# Fitting a minibinder to an arginine-rich site on uL24

A surface crowded with arginines poses a chemical problem: a binder must accommodate long, flexible, positively charged side chains while covering the small nonpolar patch between them. The target here, bacterial large ribosomal subunit protein uL24, presented such a surface to a 66-residue helical minibinder.

Target sequence: MAGLKRIRKNDEVIVIAGRDRGKRGRVTLVDAERNRVVIEGVNLVKRHTKPNPQKQVQGGIVEQEAAIHASNVMLVDPVSGKRTRVGMRTESDGRKVRVSRRKDGGVIDK

Starting binder: EERIEVDDDVMDELMDNAPEIVLTPEDEALHDDVVVHYANSDDLPEFSAAQRAALDRLMRKIAALR

Co-folded model of the target and the binder:
Amino acid sequence: MAGLKRIRKNDEVIVIAGRDRGKRGRVTLVDAERNRVVIEGVNLVKRHTKPNPQKQVQGGIVEQEAAIHASNVMLVDPVSGKRTRVGMRTESDGRKVRVSRRKDGGVIDK
Amino acid sequence: EERIEVDDDVMDELMDNAPEIVLTPEDEALHDDVVVHYANSDDLPEFSAAQRAALDRLMRKIAALR
Repeated sequence: MAGLKRIRKNDEVIVIAGRDRGKRGRVTLVDAERNRVVIEGVNLVKRHTKPNPQKQVQGGIVEQEAAIHASNVMLVDPVSGKRTRVGMRTESDGRKVRVSRRKDGGVIDK
Repeated sequence: EERIEVDDDVMDELMDNAPEIVLTPEDEALHDDVVVHYANSDDLPEFSAAQRAALDRLMRKIAALR
């Protein structure tokens, strides 16, 4: 089976490395080709926007979430609320699902 | 070559205290290298000697907060 992505859209994640270290948020976009993700409230960058009176855009500096490399985030287990490493488990029907690798962890995909 | 079993509790302690101890670009680089390796390892990550030294250094800084 082609690789199952460790981080998926709508996962809660925490940034473990880089300038946004310690921030938590929900994944809004996954760029699988570049192994990057966009996270709500994380990696805000300033962009100069041009005024557009037809769309009532005033112009100026706008903050936008930019993508970060997925290797710099960890999943937050929705059951325990703890950051966790993600492993794979083959279910009885042959499907592979994500599991928490913490000792008290379980299946994440449900 | 020593293999160190990953201890989730030790890594939690490191990452929880990072804002208080990771104050320099050097410590940021050491911290990030260790935690990224841990987070992206499948089973039993093998830390390099440099990574083990970095972890030891950072954990000593945490102990000093007490």

All structures were computed, and every gain, loss or tie below is a calculated estimate rather than a measurement. Each round mutated the best design so far, and mutations were carried forward only where stated.

## Round 1

Binder Pro19 was changed to Leu, Val35 to Ala and Phe47 to Leu. Only Val35 had a steady partner, target Ile16. Predicted binding was weaker. Leu19 reached target Arg21, but Ala35 scarcely met Ile16, Leu47 found no partner, and two other binder residues left target Met74. Thinner nonpolar packing was a plausible cause.

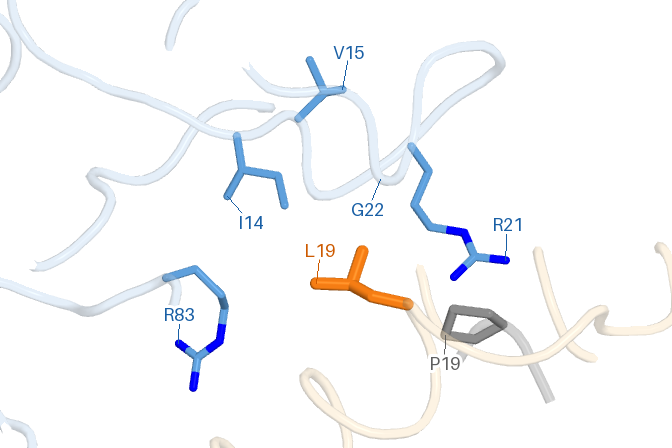
Pro19 to Leu near target Arg21, Gly22 and Arg83, with the old binder overlaid on the new pose (old side chain gray, new orange, target residues blue). Only one of the repeated predictions is pictured each time, with dashes for its possible hydrogen bonds; the text counts only contacts that most of the models share.

## Round 2

The mutations were Met15 to Tyr, Tyr38 to Glu and Asp43 to Glu. On the target, Met15 had covered Ile16, Met74 and Arg83, Tyr38 had touched Met74 and Arg85, and Asp43 had bonded to Arg85 and Arg101. The calculation strongly disfavored the variant and could not place it reliably. Altering two packing residues together may have undermined the fit.

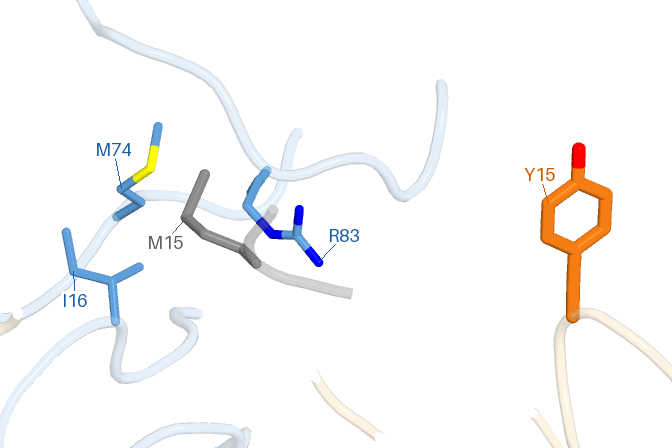
Met15 to Tyr, overlaid on the earlier pose, with target Ile16, Met74 and Arg83.

## Round 3

Binder Met15, on the nonpolar patch, went to Trp, as did Asp32. The aspartate had touched target Ala17, hydrogen-bonded to the Gly18 backbone and formed a salt bridge with Arg21. The predicted effect was sharply negative, and no dependable binding mode emerged. Two bulky indole rings were probably hard to accommodate.

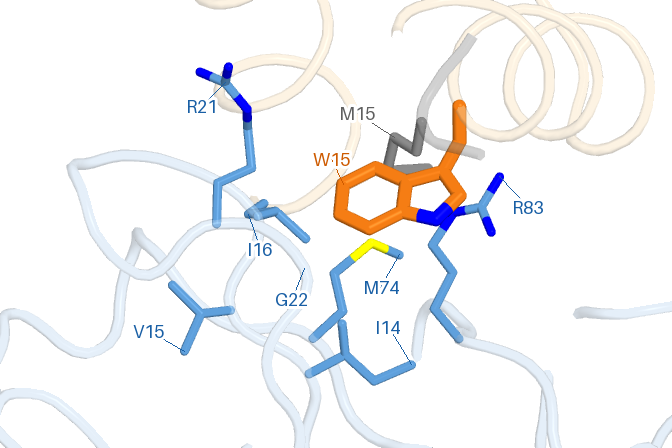
Met15 to Trp among target Ile16, Arg21, Met74 and Arg83.

## Round 4

Asp32 to Trp was combined with Val36 to Thr and Tyr38 to Ser. Asp32 had held the target's Gly18 loop, Val36 had grazed that loop and Ser71, and Tyr38 had rested on Met74 and Arg85. The variant badly underperformed in silico. Its placement was uncertain, perhaps because both an anchoring carboxylate and a packing ring were gone.

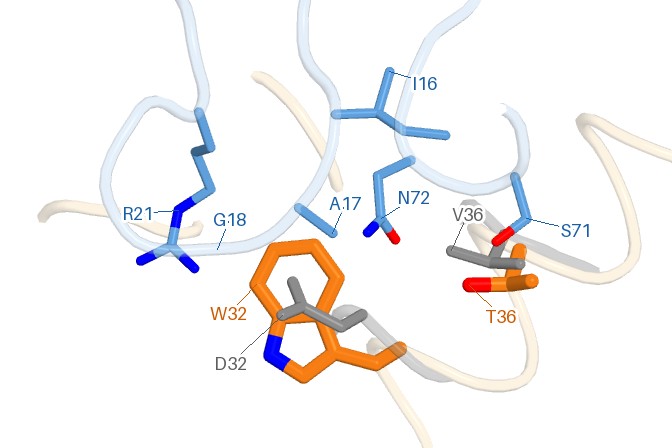
Asp32 to Trp and Val36 to Thr near target Ala17, Gly18, Arg21 and Ser71.

## Round 5

Binder Asp12 went to Tyr, Pro19 to Asp and Leu23 to Met. Asp12 had paired with target Arg83 and Arg102, while the others lacked steady contacts. Predicted binding was stronger, and all three mutations were kept.

Tyr12 lay against target Thr84 and Arg102 and hydrogen-bonded to the Arg85 backbone. Asp19 formed a salt bridge with target Arg21, which Met23 only brushed, and binder Asp16 switched from Arg83 to Arg102. The ring probably added packing while nearby acids continued to balance the arginines, although no mutation was tested alone.

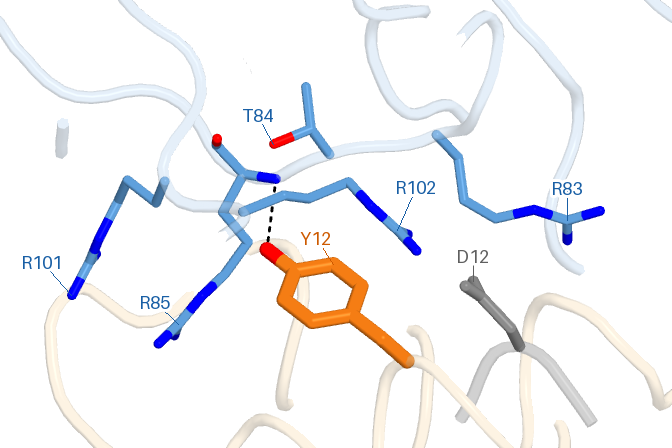
Asp12 to Tyr with target Arg83, Thr84, Arg85 and Arg102.

## Round 6

Next came Tyr12 to Asp, Asp19 to Leu and Met23 to Leu, replacing the ring on target Thr84 and two neighbors of Arg21. Predicted binding was much weaker. Asp12 recovered its old salt bridges and Leu19 touched target Arg21 and Gly22, but binder Asp32 lost its bridge to Arg21. The restored charge pairs apparently could not offset the losses.

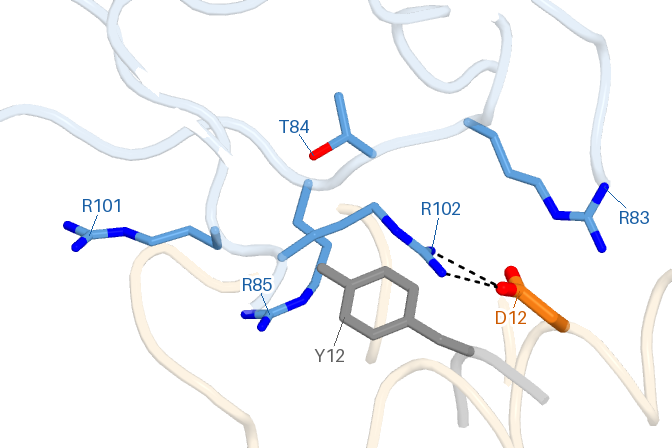
Tyr12 to Asp beside target Arg83, Thr84 and Arg102.

## Round 7

Binder Ala18 was mutated to Tyr and Asp42 to Trp. Ala18 had skimmed target Arg21, while Asp42 had hydrogen-bonded to Met1, Ala2 and Arg101. The pair was heavily disfavored by the calculation. Tyr18 engaged target Arg21 and Arg83, and Trp42 met Met1 and Gly87, but the hydrogen bonds to the target's amino terminus vanished, as did binder Asp19's salt bridge. Extra bulk seemed a poor trade for polar bonds.

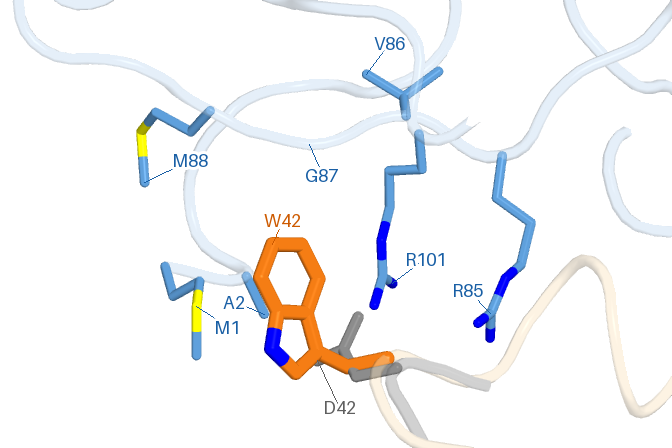
Asp42 to Trp near target Met1, Ala2, Gly87 and Arg101.

## Round 8

This round changed Tyr12 to Ala, Glu28 to Leu and Asp42 to Glu, whose target partners had included Thr84, Arg21 and Met1, respectively. The predicted effect was large and negative. All three replacements made only glancing contact, suggesting that the cost was spread over several parts of the interface.

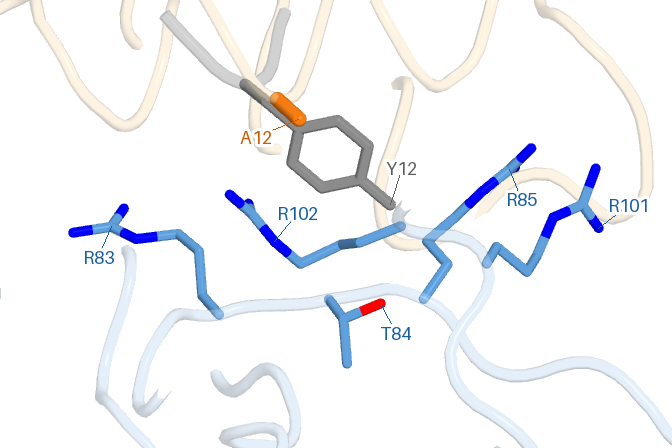
Tyr12 to Ala with target Thr84, Arg85 and Arg102.

## Round 9

Binder Asp9 went to Trp and His31 to Asn. Asp9 had paired with target Lys103, and His31 had leaned on and hydrogen-bonded to Arg21. The variant underperformed by a wide margin in silico. Trp9 found no lasting partner and the shorter Asn31 hardly reached Arg21, so both likely gave up useful interactions.

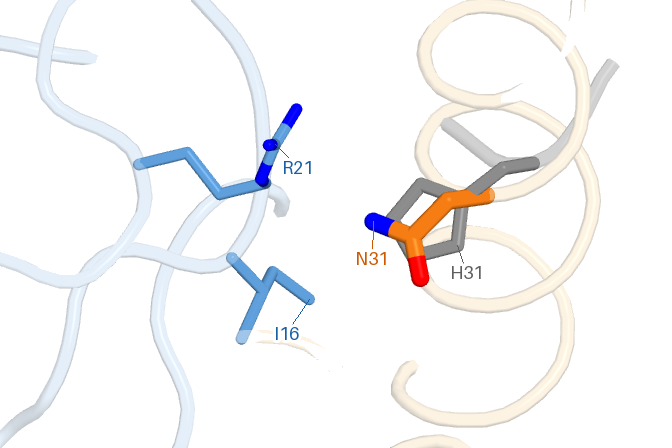
His31 to Asn near target Ile16 and Arg21.

## Round 10

Met23 to Trp accompanied Asp43 to Lys. Met23 had grazed target Arg21, and Asp43's backbone had bonded to Arg85. Predicted binding was far weaker. Both contacts survived, although binder His31 and Asp42 lost hydrogen bonds. The contacts explained little, but a lysine facing a positive surface may have been repelled.

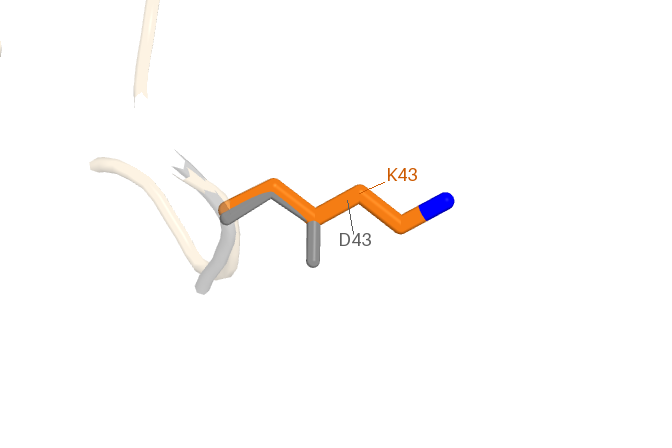
Asp43 to Lys, with no target residue near enough to be drawn.

## Round 11

The mutations were Asp8 to Glu, Tyr38 to Leu and Glu46 to Thr. The first two positions had engaged target Arg85, and the third had no steady partner. The calculation strongly disfavored the set. Glu8 bridged target Arg85 and Arg101, and Leu38 kept the tyrosine's contacts. However, binder Asp19 and Glu28 both released Arg21 and Met15 left Met74, so the cost may have arisen far from the mutations.

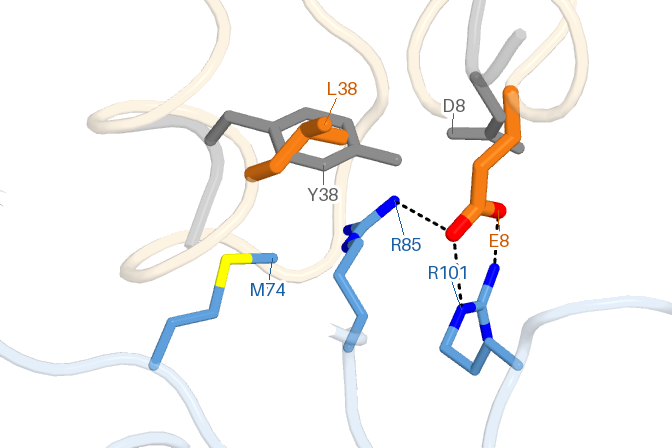
Asp8 to Glu and Tyr38 to Leu with target Met74, Arg85 and Arg101.

## Round 12

Binder Tyr38, which lay along target Arg85, was changed to Asp, and Asp42, which held the target's amino terminus, to Tyr. The predicted effect was severely negative, with no trustworthy complex. The swap preserved overall composition, suggesting that the location of ring and charge mattered.

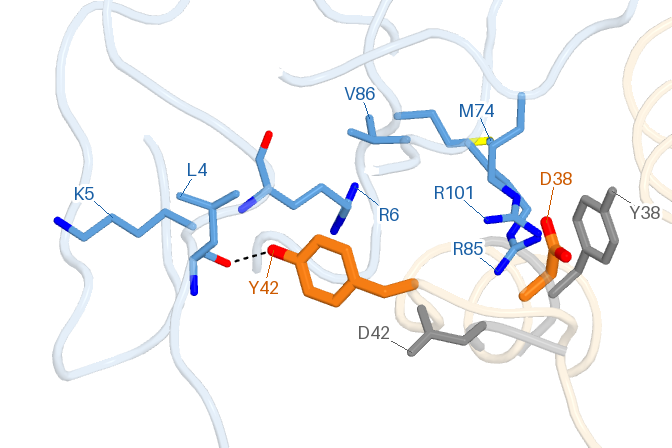
Asp42 to Tyr and Tyr38 to Asp near target Arg6, Met74, Arg85 and Arg101.

## Round 13

Asp19 to Glu and Asp32 to Met altered two salt-bridge partners of target Arg21. The variant greatly underperformed in silico and had no well-defined position. Every replacement of binder Asp32 had now ended this way, hinting that its short carboxylate suited the target's Gly18 loop, though it was never mutated alone.

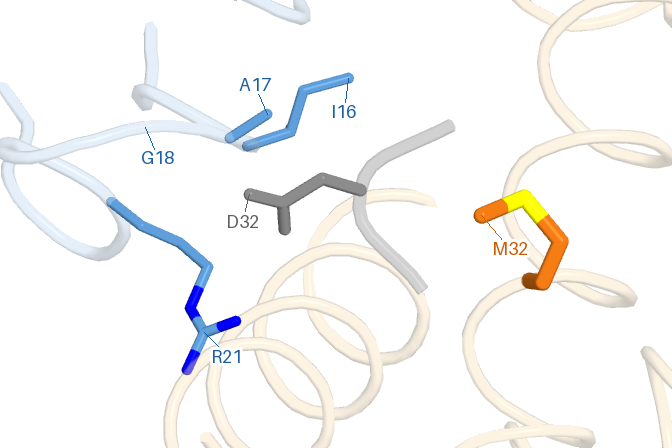
Asp32 to Met, overlaid on the earlier pose, with target Ala17, Gly18 and Arg21.

## Round 14

Binder Asp7 went to Ser and Met15 to Leu. Asp7 had no steady contact, while Met15 had touched target Met74 and Arg83. The calculation favored the pair, which was carried forward.

Leu15 kept those contacts, including a backbone hydrogen bond to Arg83, and also reached target Ile16. Ser7 stayed uninvolved. Compact, branched leucine probably fitted the nonpolar patch more snugly, although a contribution from the serine could not be excluded.

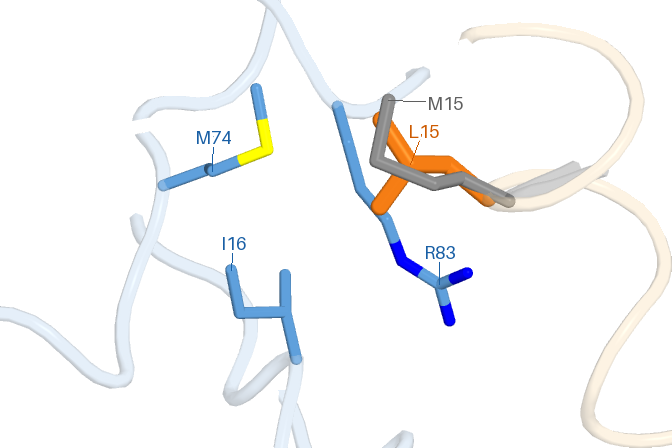
Met15 to Leu among target Ile16, Met74 and Arg83.

## Round 15

Glu28 to Asp was paired with Asn40 to Phe. Glu28 had bridged to target Arg21, and Asn40 had hydrogen-bonded to Arg6 and the Ser71 backbone. Predicted binding was much weaker. Asp28 kept its bridge, but binder Asp19 lost its own to Arg21. Phe40 settled against target Gly3, Ala70 and Ser71, apparently a poor substitute for an amide that could both donate and accept hydrogen bonds.

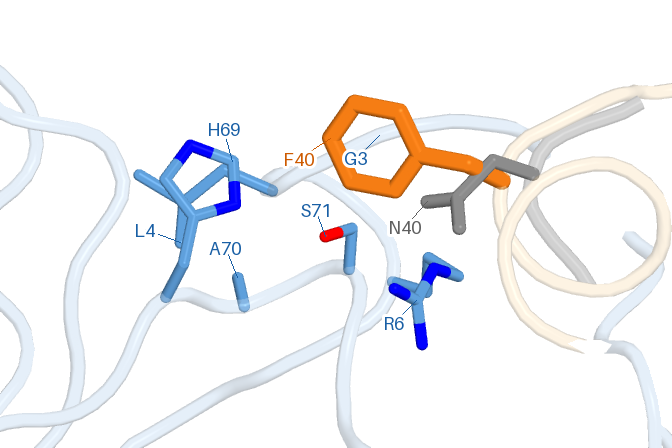
Asn40 to Phe near target Gly3, Arg6, Ala70 and Ser71.

## Round 16

Binder Leu30 was changed to Val and Asp56 to Glu, neither having had a steady target contact. The predicted effect was roughly neutral, and the best design so far stayed in place. Both new residues remained off the interface, which likely explained the tolerance, although binder Tyr38 lost a hydrogen bond to target Arg85.

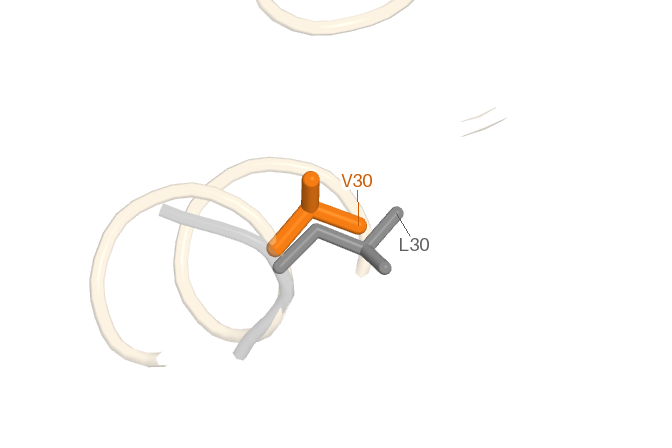
Leu30 to Val, with no target residue within drawing range.

## Round 17

The mutations were Tyr12 to Asp and Asp19 to Phe. Tyr12 had engaged target Thr84, Arg85 and Arg102, and Asp19 by now bridged both Arg21 and Arg83. The variant was strongly disfavored by the calculation. Asp12 paired with target Arg83 and Arg102, while Phe19 merely skimmed Arg21. Ring and acid again seemed not to be interchangeable.

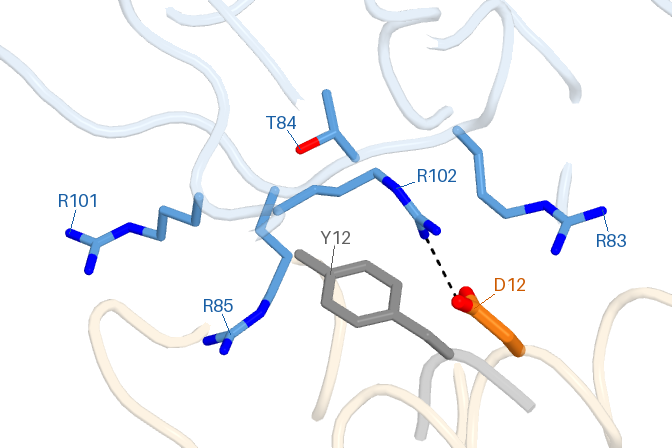
Tyr12 to Asp with target Arg83, Arg85 and Arg102.

## Round 18

Tyr12 to Phe removed the hydroxyl that bonded to the target's Arg85 backbone, and Asp19 to Ala removed the acid serving Arg21 and Arg83. Predicted binding was far weaker. Phe12 retained the ring packing without the hydrogen bond, Ala19 had no steady partner, and binder Leu15 slipped off target Ile16. Either polar group, or both, may have mattered.

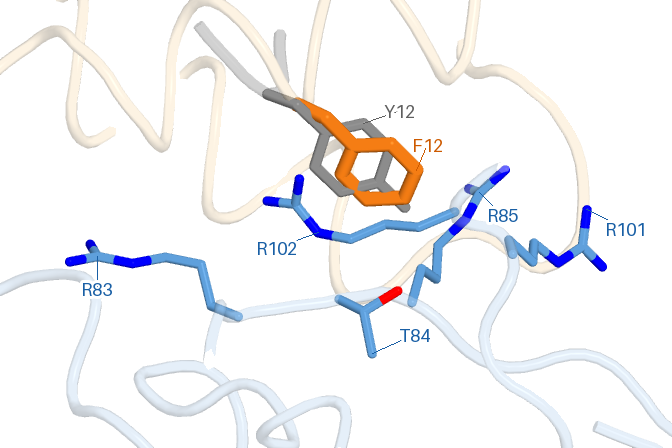
Tyr12 to Phe beside target Thr84, Arg85, Arg101 and Arg102.

## Round 19

Binder Asp8 went to Lys, Leu15 to Ile and Glu28 to Asp. The acids had paired with target Arg85 and Arg21, respectively, and Leu15 had covered the nonpolar patch. The variant underperformed drastically in silico and could not be placed with confidence. Charge reversal beside Arg85 was a likely contributor, as was isoleucine's different branching.

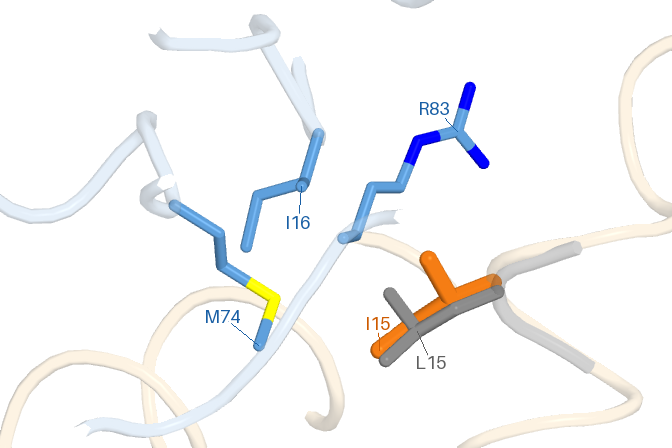
Leu15 to Ile, overlaid on the earlier pose, with target Ile16, Met74 and Arg83.

## What the predictions favored

The best design overall came from round 14 and carried Asp7 to Ser, Asp12 to Tyr, Met15 to Leu, Pro19 to Asp and Leu23 to Met. Its interface was modelled with confidence, and its predicted binding was far stronger than the starting design's.

Final binder: EERIEVSDDVMYELLDNADEIVMTPEDEALHDDVVVHYANSDDLPEFSAAQRAALDRLMRKIAALR

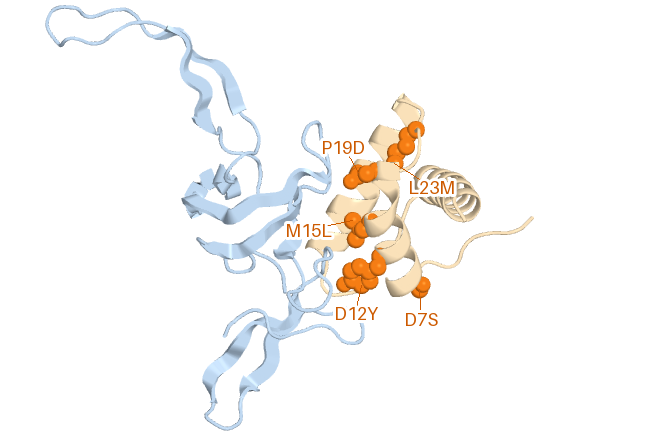
The final complex, with the target pale blue, the binder pale orange and side chains that differ from the start as orange spheres.

The predictions favored a compact nonpolar center surrounded by well-placed polar groups. Binder Leu15 and Val35 covered the target's Ile16 and Met74 patch, while tyrosines at binder positions 12 and 38 combined packing against arginines with hydrogen bonding. Acids at binder positions 8, 16, 19, 28 and 32 met the target's positive charges, three of them at Arg21, and binder Asn40, Asp42 and Asp43 supplied a hydrogen-bonded edge.

The calculations argued against replacing acids with lysine, trading the polar residues at binder positions 19, 32, 40 and 42 for large nonpolar or aromatic ones, and giving up either tyrosine. Because mutations always came in groups, each preference remained an inference.